We start with a 125-residue nanobody that lies against the strands of a ubiquitin-like domain-containing protein from flowering plants (Mesangiospermae).

Here is the target: MRKRLMQAMYIRVKRNKTTYFIQCDPTETTLSIKQKLHSLVDQPPGNQQLILLATTEVVLDDSKTLADQKVENDAVVALTLRKGFVLL

And here is the starting nanobody: EVQLVESGGGVVQPGRSLRLSCAASGFTISDYEMHWVRQAPGKGLEWIGNINRSGTTYYNPSLKSLVTISRDDSTNTLYLQMNSLRAEDTAIYYCARDDYYYDEDGDFVDTGLYWGKGTLVTVSS

The binder's framework residues Val37, Leu45, Trp47 and Trp115 gather around the target's Phe21. Its CDR1 and CDR2 loops meet target Thr18 and Thr19, while CDR3 brings acidic side chains to target Arg12 and Lys14. Numbering runs sequentially along each chain, without an antibody scheme. Structures and binding changes alike come from a prediction model and its score, not from experiments.

## Positions 50 and 52

Our first mutant has tyrosine in place of Asn50 and aspartate in place of Asn52. In CDR2, Asn50 hydrogen-bonds to the backbone of target Thr19, and Asn52 grazes target Lys17. Predicted binding is reduced. The model cannot place this mutant reliably, and either swap could be responsible.

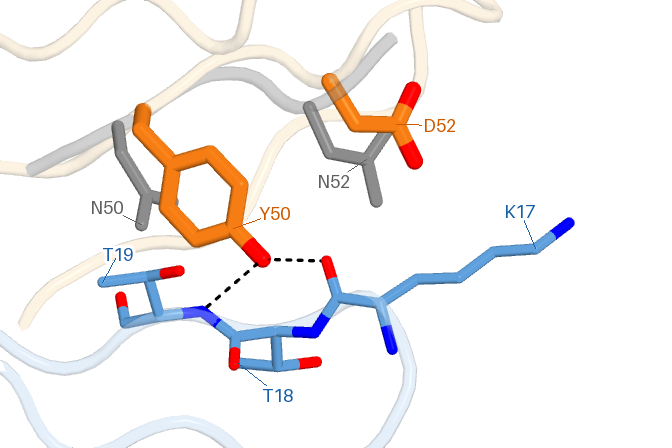
Tyr50 and Asp52 (orange) replace the asparagines (gray) near target Lys17, Thr18 and Thr19 (blue). Only one of the repeated predictions is pictured each time, with dashes for its possible hydrogen bonds; a bond that most other predictions lack is treated as absent in the text.

## Position 98

Now take leucine in place of Asp98, a CDR3 residue that forms salt bridges with target Arg12 and Lys14 and a hydrogen bond with target Thr19. The swap is expected to hurt. No dependable pose emerges, plausibly because leucine offers those polar groups no partner.

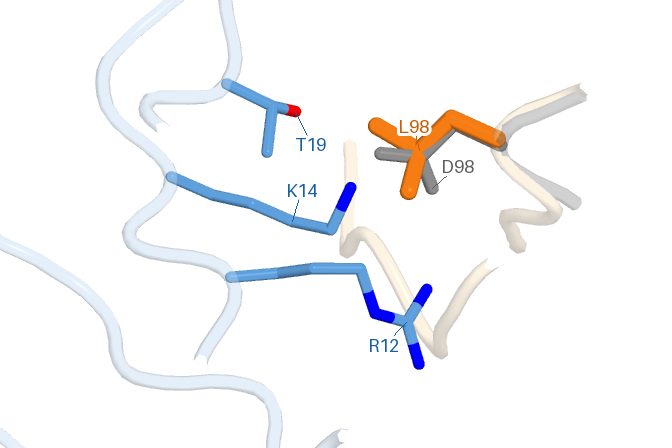
Leucine in place of Asp98, overlaid on the earlier pose, with target Arg12, Lys14 and Thr19.

## Position 113

Further along CDR3, Leu113 rests against target Tyr10, Arg12 and Phe21, and its backbone hydrogen-bonds to target Asp74. With tyrosine in its place, predicted affinity is lower. The binding mode becomes uncertain; the ring may be too bulky for this spot.

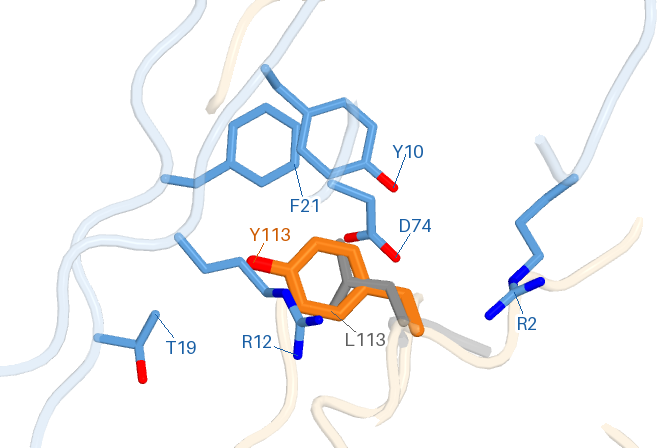
Tyrosine in place of Leu113, overlaid on the earlier pose, with target Tyr10, Arg12, Phe21 and Asp74.

## Back to position 98

What about threonine in place of Asp98, the partner of target Arg12, Lys14 and Thr19? This mutant is inferior to the start by the score, and has no reliable pose. A hydroxyl apparently cannot stand in for the negative charge.

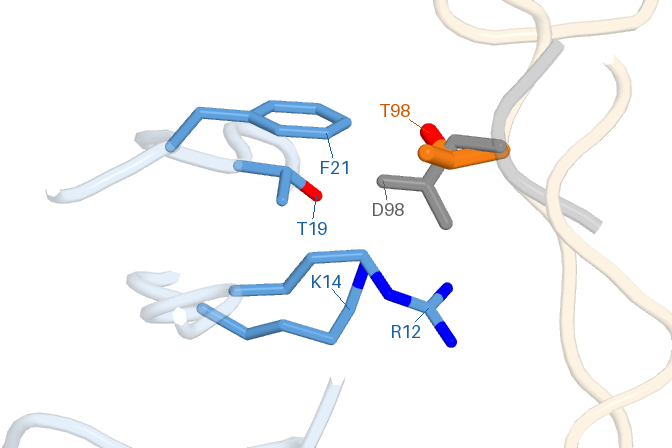
Threonine in place of Asp98, with target Arg12, Lys14, Thr19 and Phe21.

## Position 58

Next comes threonine in place of Tyr58, which leans on target Thr18 from CDR2. Predicted binding is greatly improved, and this becomes the current lead. Thr58 touches both Thr18 and Tyr20 of the target. The binder's Asn52 gains a hydrogen bond to the backbone of target Lys17, though its Leu45 loses target Met6. The smaller side chain probably lets CDR2 settle closer to the strand.

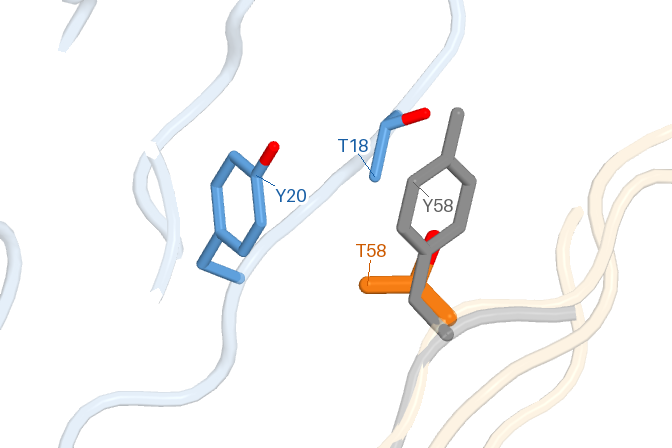
Threonine in place of Tyr58, with target Thr18 and Tyr20.

## Back to position 113

Consider valine in place of Leu113, which contacts target Tyr10, Arg12, Phe21 and Asp74. Predicted affinity is far lower than the current lead's. Valine keeps Arg12 and Phe21 but loses Tyr10 and the backbone bond to Asp74. Elsewhere, binder Glu33, Leu45 and Asn52 lose contacts, while binder His35 reaches target Phe21. Valine seems too short to fill the site.

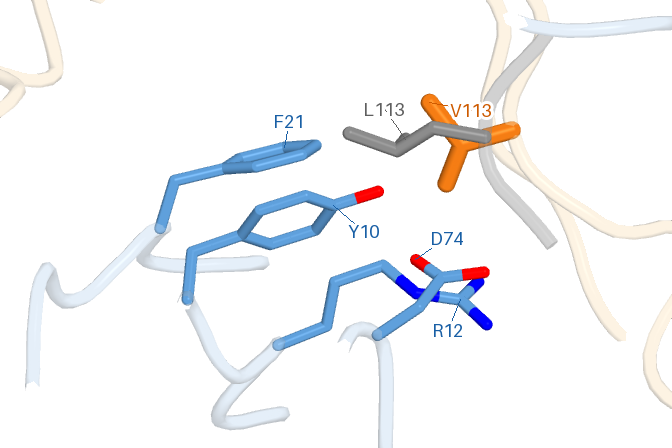
Valine in place of Leu113, with target Tyr10, Arg12, Phe21 and Asp74.

## Positions 100 and 113

Here we have leucine in place of Tyr100, which lies against target Lys14, and isoleucine in place of Leu113, beside target Tyr10, Arg12 and Phe21. Together they are expected to hurt. Ile113 keeps leucine's contacts and Leu100 adds target Val76, while binder Glu33 loses its bond to the backbone of target Thr19. These contacts don't clearly explain the result or single out either swap.

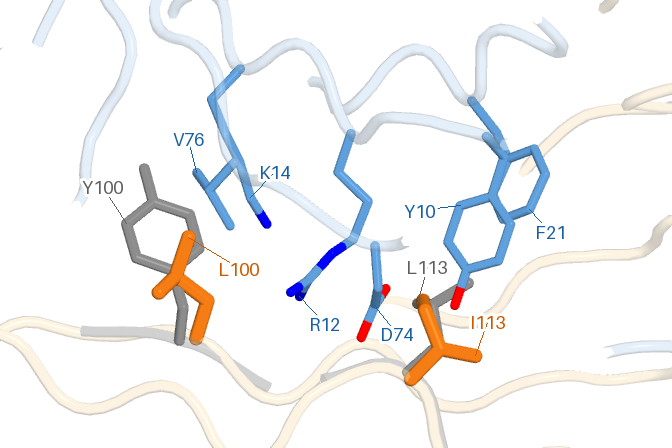
Leucine in place of Tyr100 and isoleucine in place of Leu113, with target Tyr10, Arg12, Lys14, Phe21 and Val76.

## Position 112

Gly112 in CDR3 only brushes target Arg12 and Asp74. With isoleucine in its place, the mutant is inferior by the score. Ile112 makes no firmer contact, the binder shifts, and its Leu113 loses the backbone bond to target Asp74. The loop may need glycine's small size or flexibility.

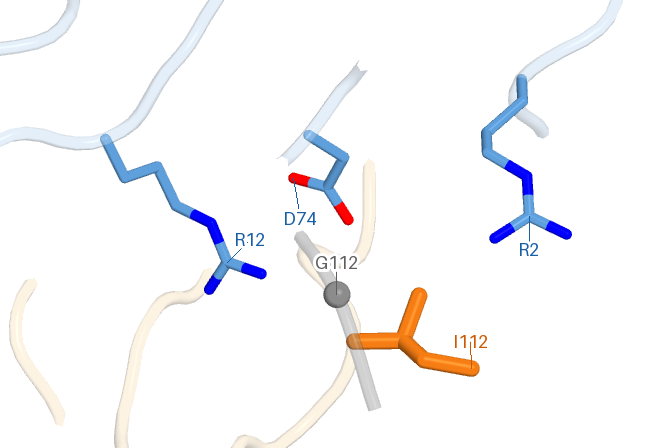
Isoleucine in place of Gly112, with target Arg2, Arg12 and Asp74.

## Position 110

Now look at valine in place of Asp110, a CDR3 residue that pairs with target Arg12 and touches target Val76. Predicted binding is essentially unchanged, and the current lead stays. Val110 keeps Val76, and binder Asp99 picks up a salt bridge to Arg12, which may compensate. Binder Glu33 and Tyr100 lose their contacts with target Lys14, though Glu33 gains packing against target Thr19.

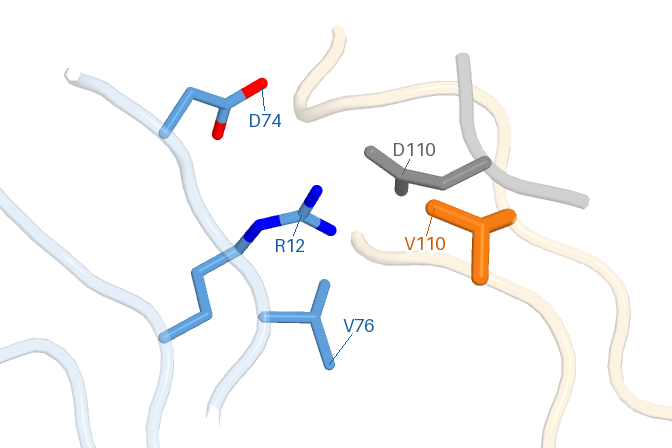
Valine in place of Asp110, with target Arg12, Asp74 and Val76.

## Positions 52 and 112

This mutant carries glutamate in place of Asn52, which bonds to the backbone of target Lys17, and tyrosine in place of Gly112, which skims target Arg12 and Asp74. Predicted binding is sharply reduced, with no trustworthy pose. A lost hydrogen bond or a crowded loop could each contribute.

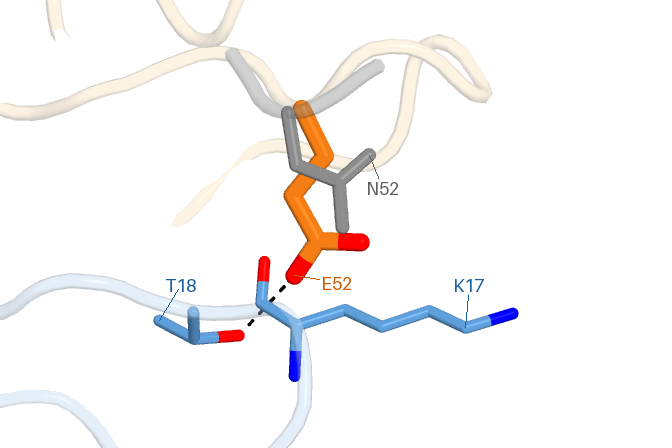
Glutamate in place of Asn52, with target Lys17 and Thr18.

## Positions 33 and 100

Suppose we have arginine in place of both Glu33 and Tyr100. Glu33, in CDR1, pairs with the target's Lys14, touches its Thr18 and hydrogen-bonds to its Thr19; Tyr100 also meets Lys14. The mutant is far inferior by the score and cannot be placed with confidence. Repulsion between the new positive charges and Lys14 is a plausible cause.

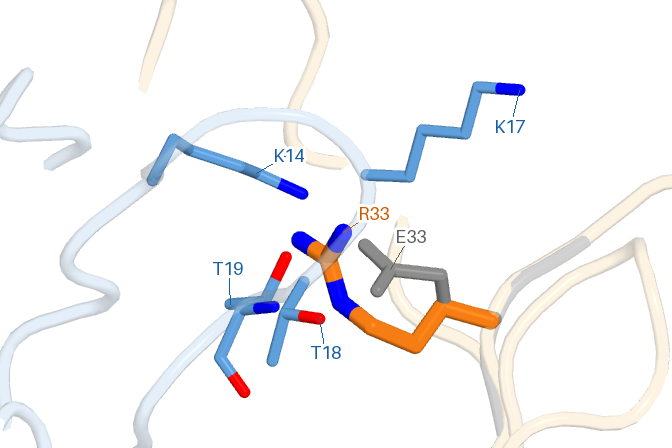
Arginine in place of Glu33, overlaid on the earlier pose, with target Lys14, Lys17, Thr18 and Thr19.

## Positions 33 and 100 again

Now it is threonine in place of Glu33 and serine in place of Tyr100, the same pair that engages target Lys14, Thr18 and Thr19. Predicted affinity is higher, so both swaps join Thr58 in the current lead. Neither new residue holds a steady contact with the target here, so the contacts don't explain the gain, and neither swap can take sole credit.

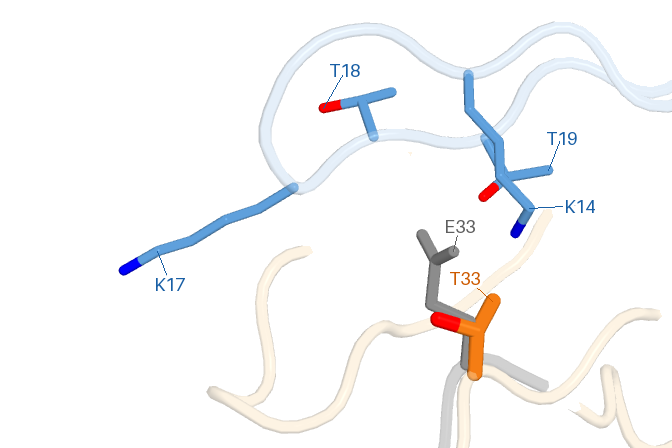
Threonine in place of Glu33, with target Lys14, Lys17, Thr18 and Thr19.

## Position 52

Glutamine in place of Asn52 lengthens the side chain at the position that bonds to the backbone of target Lys17. The swap is expected to hurt. Gln52 lies against Lys17 and hydrogen-bonds to target Thr18 instead. Asparagine's shorter reach probably suits the backbone bond better.

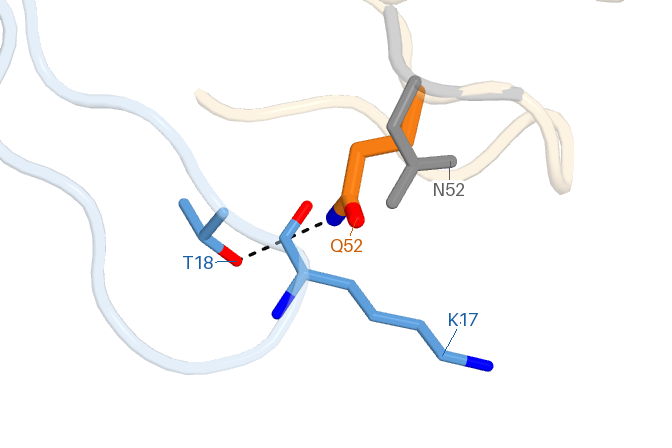
Glutamine in place of Asn52, with target Lys17 and Thr18.

## Position 99

Then we have lysine in place of Asp99, a CDR3 residue in only marginal contact with target Arg12. This mutant is superior by the score and becomes the current lead. Lys99 has no lasting contact with the target, so the reason is unclear; the effect may act through the loop's shape.

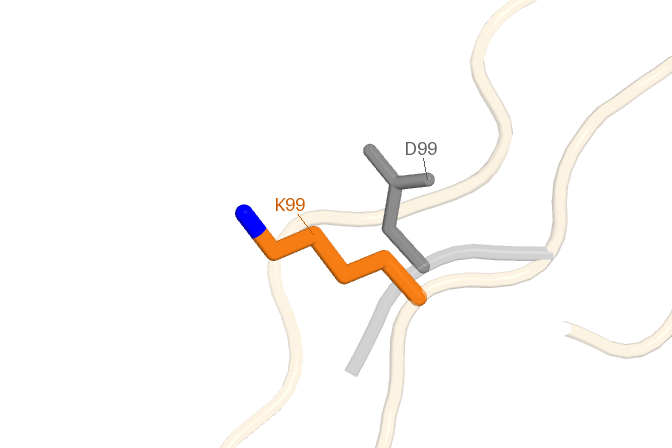
Lysine in place of Asp99, with no target residue near enough to draw.

## Positions 108 and 110

Take tryptophan in place of Phe108 and tyrosine in place of Asp110. Phe108 covers target Leu53 and Val76, while Asp110 touches that valine and pairs with target Arg12. Predicted affinity is much lower, and the pose is unresolved. Added bulk, the lost charge, or both may be at fault.

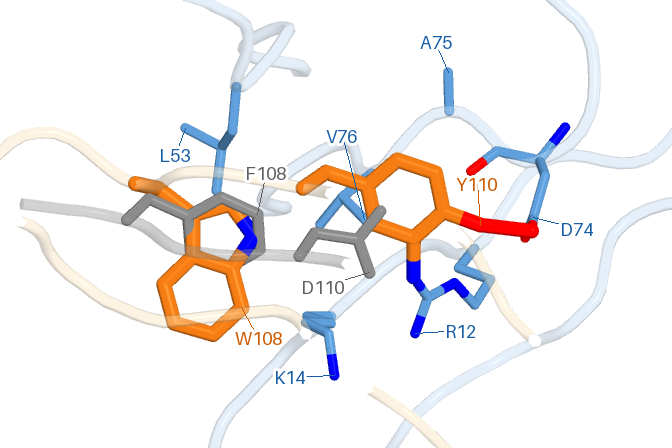
Tryptophan in place of Phe108 and tyrosine in place of Asp110, with target Arg12, Leu53 and Val76.

## Position 98 in the current lead

We return to threonine in place of Asp98, which still bridges target Arg12 and Lys14. In this background, predicted binding is greatly reduced, and no convincing pose appears. As with both earlier mutants here, losing the charge is the likely reason.

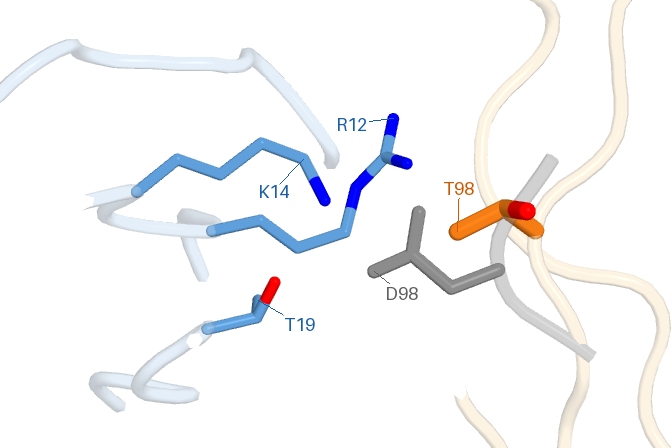
Threonine in place of Asp98, overlaid on the earlier pose, with target Arg12, Lys14 and Thr19.

## What the predictions favor

The best design of the series carries Thr33, Thr58, Lys99 and Ser100: EVQLVESGGGVVQPGRSLRLSCAASGFTISDYTMHWVRQAPGKGLEWIGNINRSGTTTYNPSLKSLVTISRDDSTNTLYLQMNSLRAEDTAIYYCARDKSYYDEDGDFVDTGLYWGKGTLVTVSS

Its predicted binding is much improved over the start, and its interface is modelled with confidence. In this complex, binder Ser100 hydrogen-bonds to target Lys14, and binder Tyr94 touches target Leu5.

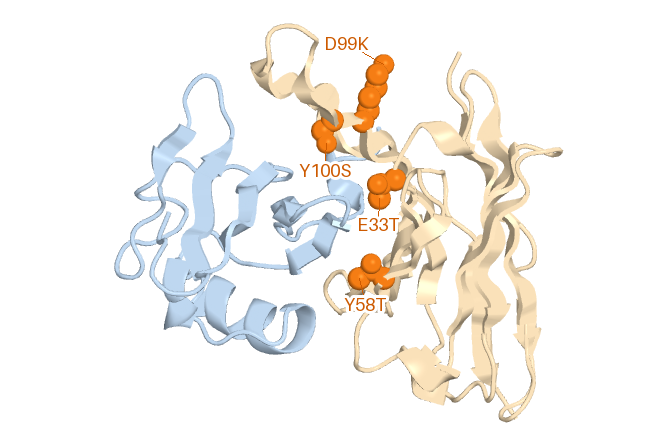
The final complex, with the target pale blue, the binder pale orange and the changed side chains as orange spheres.

So what does this target want? The predictions favor a hydrophobic surface over its Tyr10 and Phe21. The binder supplies this through Val37, Leu45, Trp47 and Trp115, which are never varied here, and through position 113, where leucine does better than valine or tyrosine. Binder Phe108 covers a second patch at target Leu53 and Val76.

Opposite target Arg12 and Lys14, they favor aspartate at binder position 98, whereas position 110 tolerates valine, at least while Asp99 is present. Along the target's stretch from Lys17 to Tyr20, they favor compact polar side chains: threonine at binder position 58, with Asn50 and Asn52 bonding to the target's backbone. They also prefer the binder's small Thr33 and Ser100 as a pair, and lysine at 99.

On the same predicted evidence, a binder should avoid a neutral residue at 98, arginines at 33 and 100 together, a longer side chain at 52, bulk at 112, and larger aromatics at 108 and 110 together.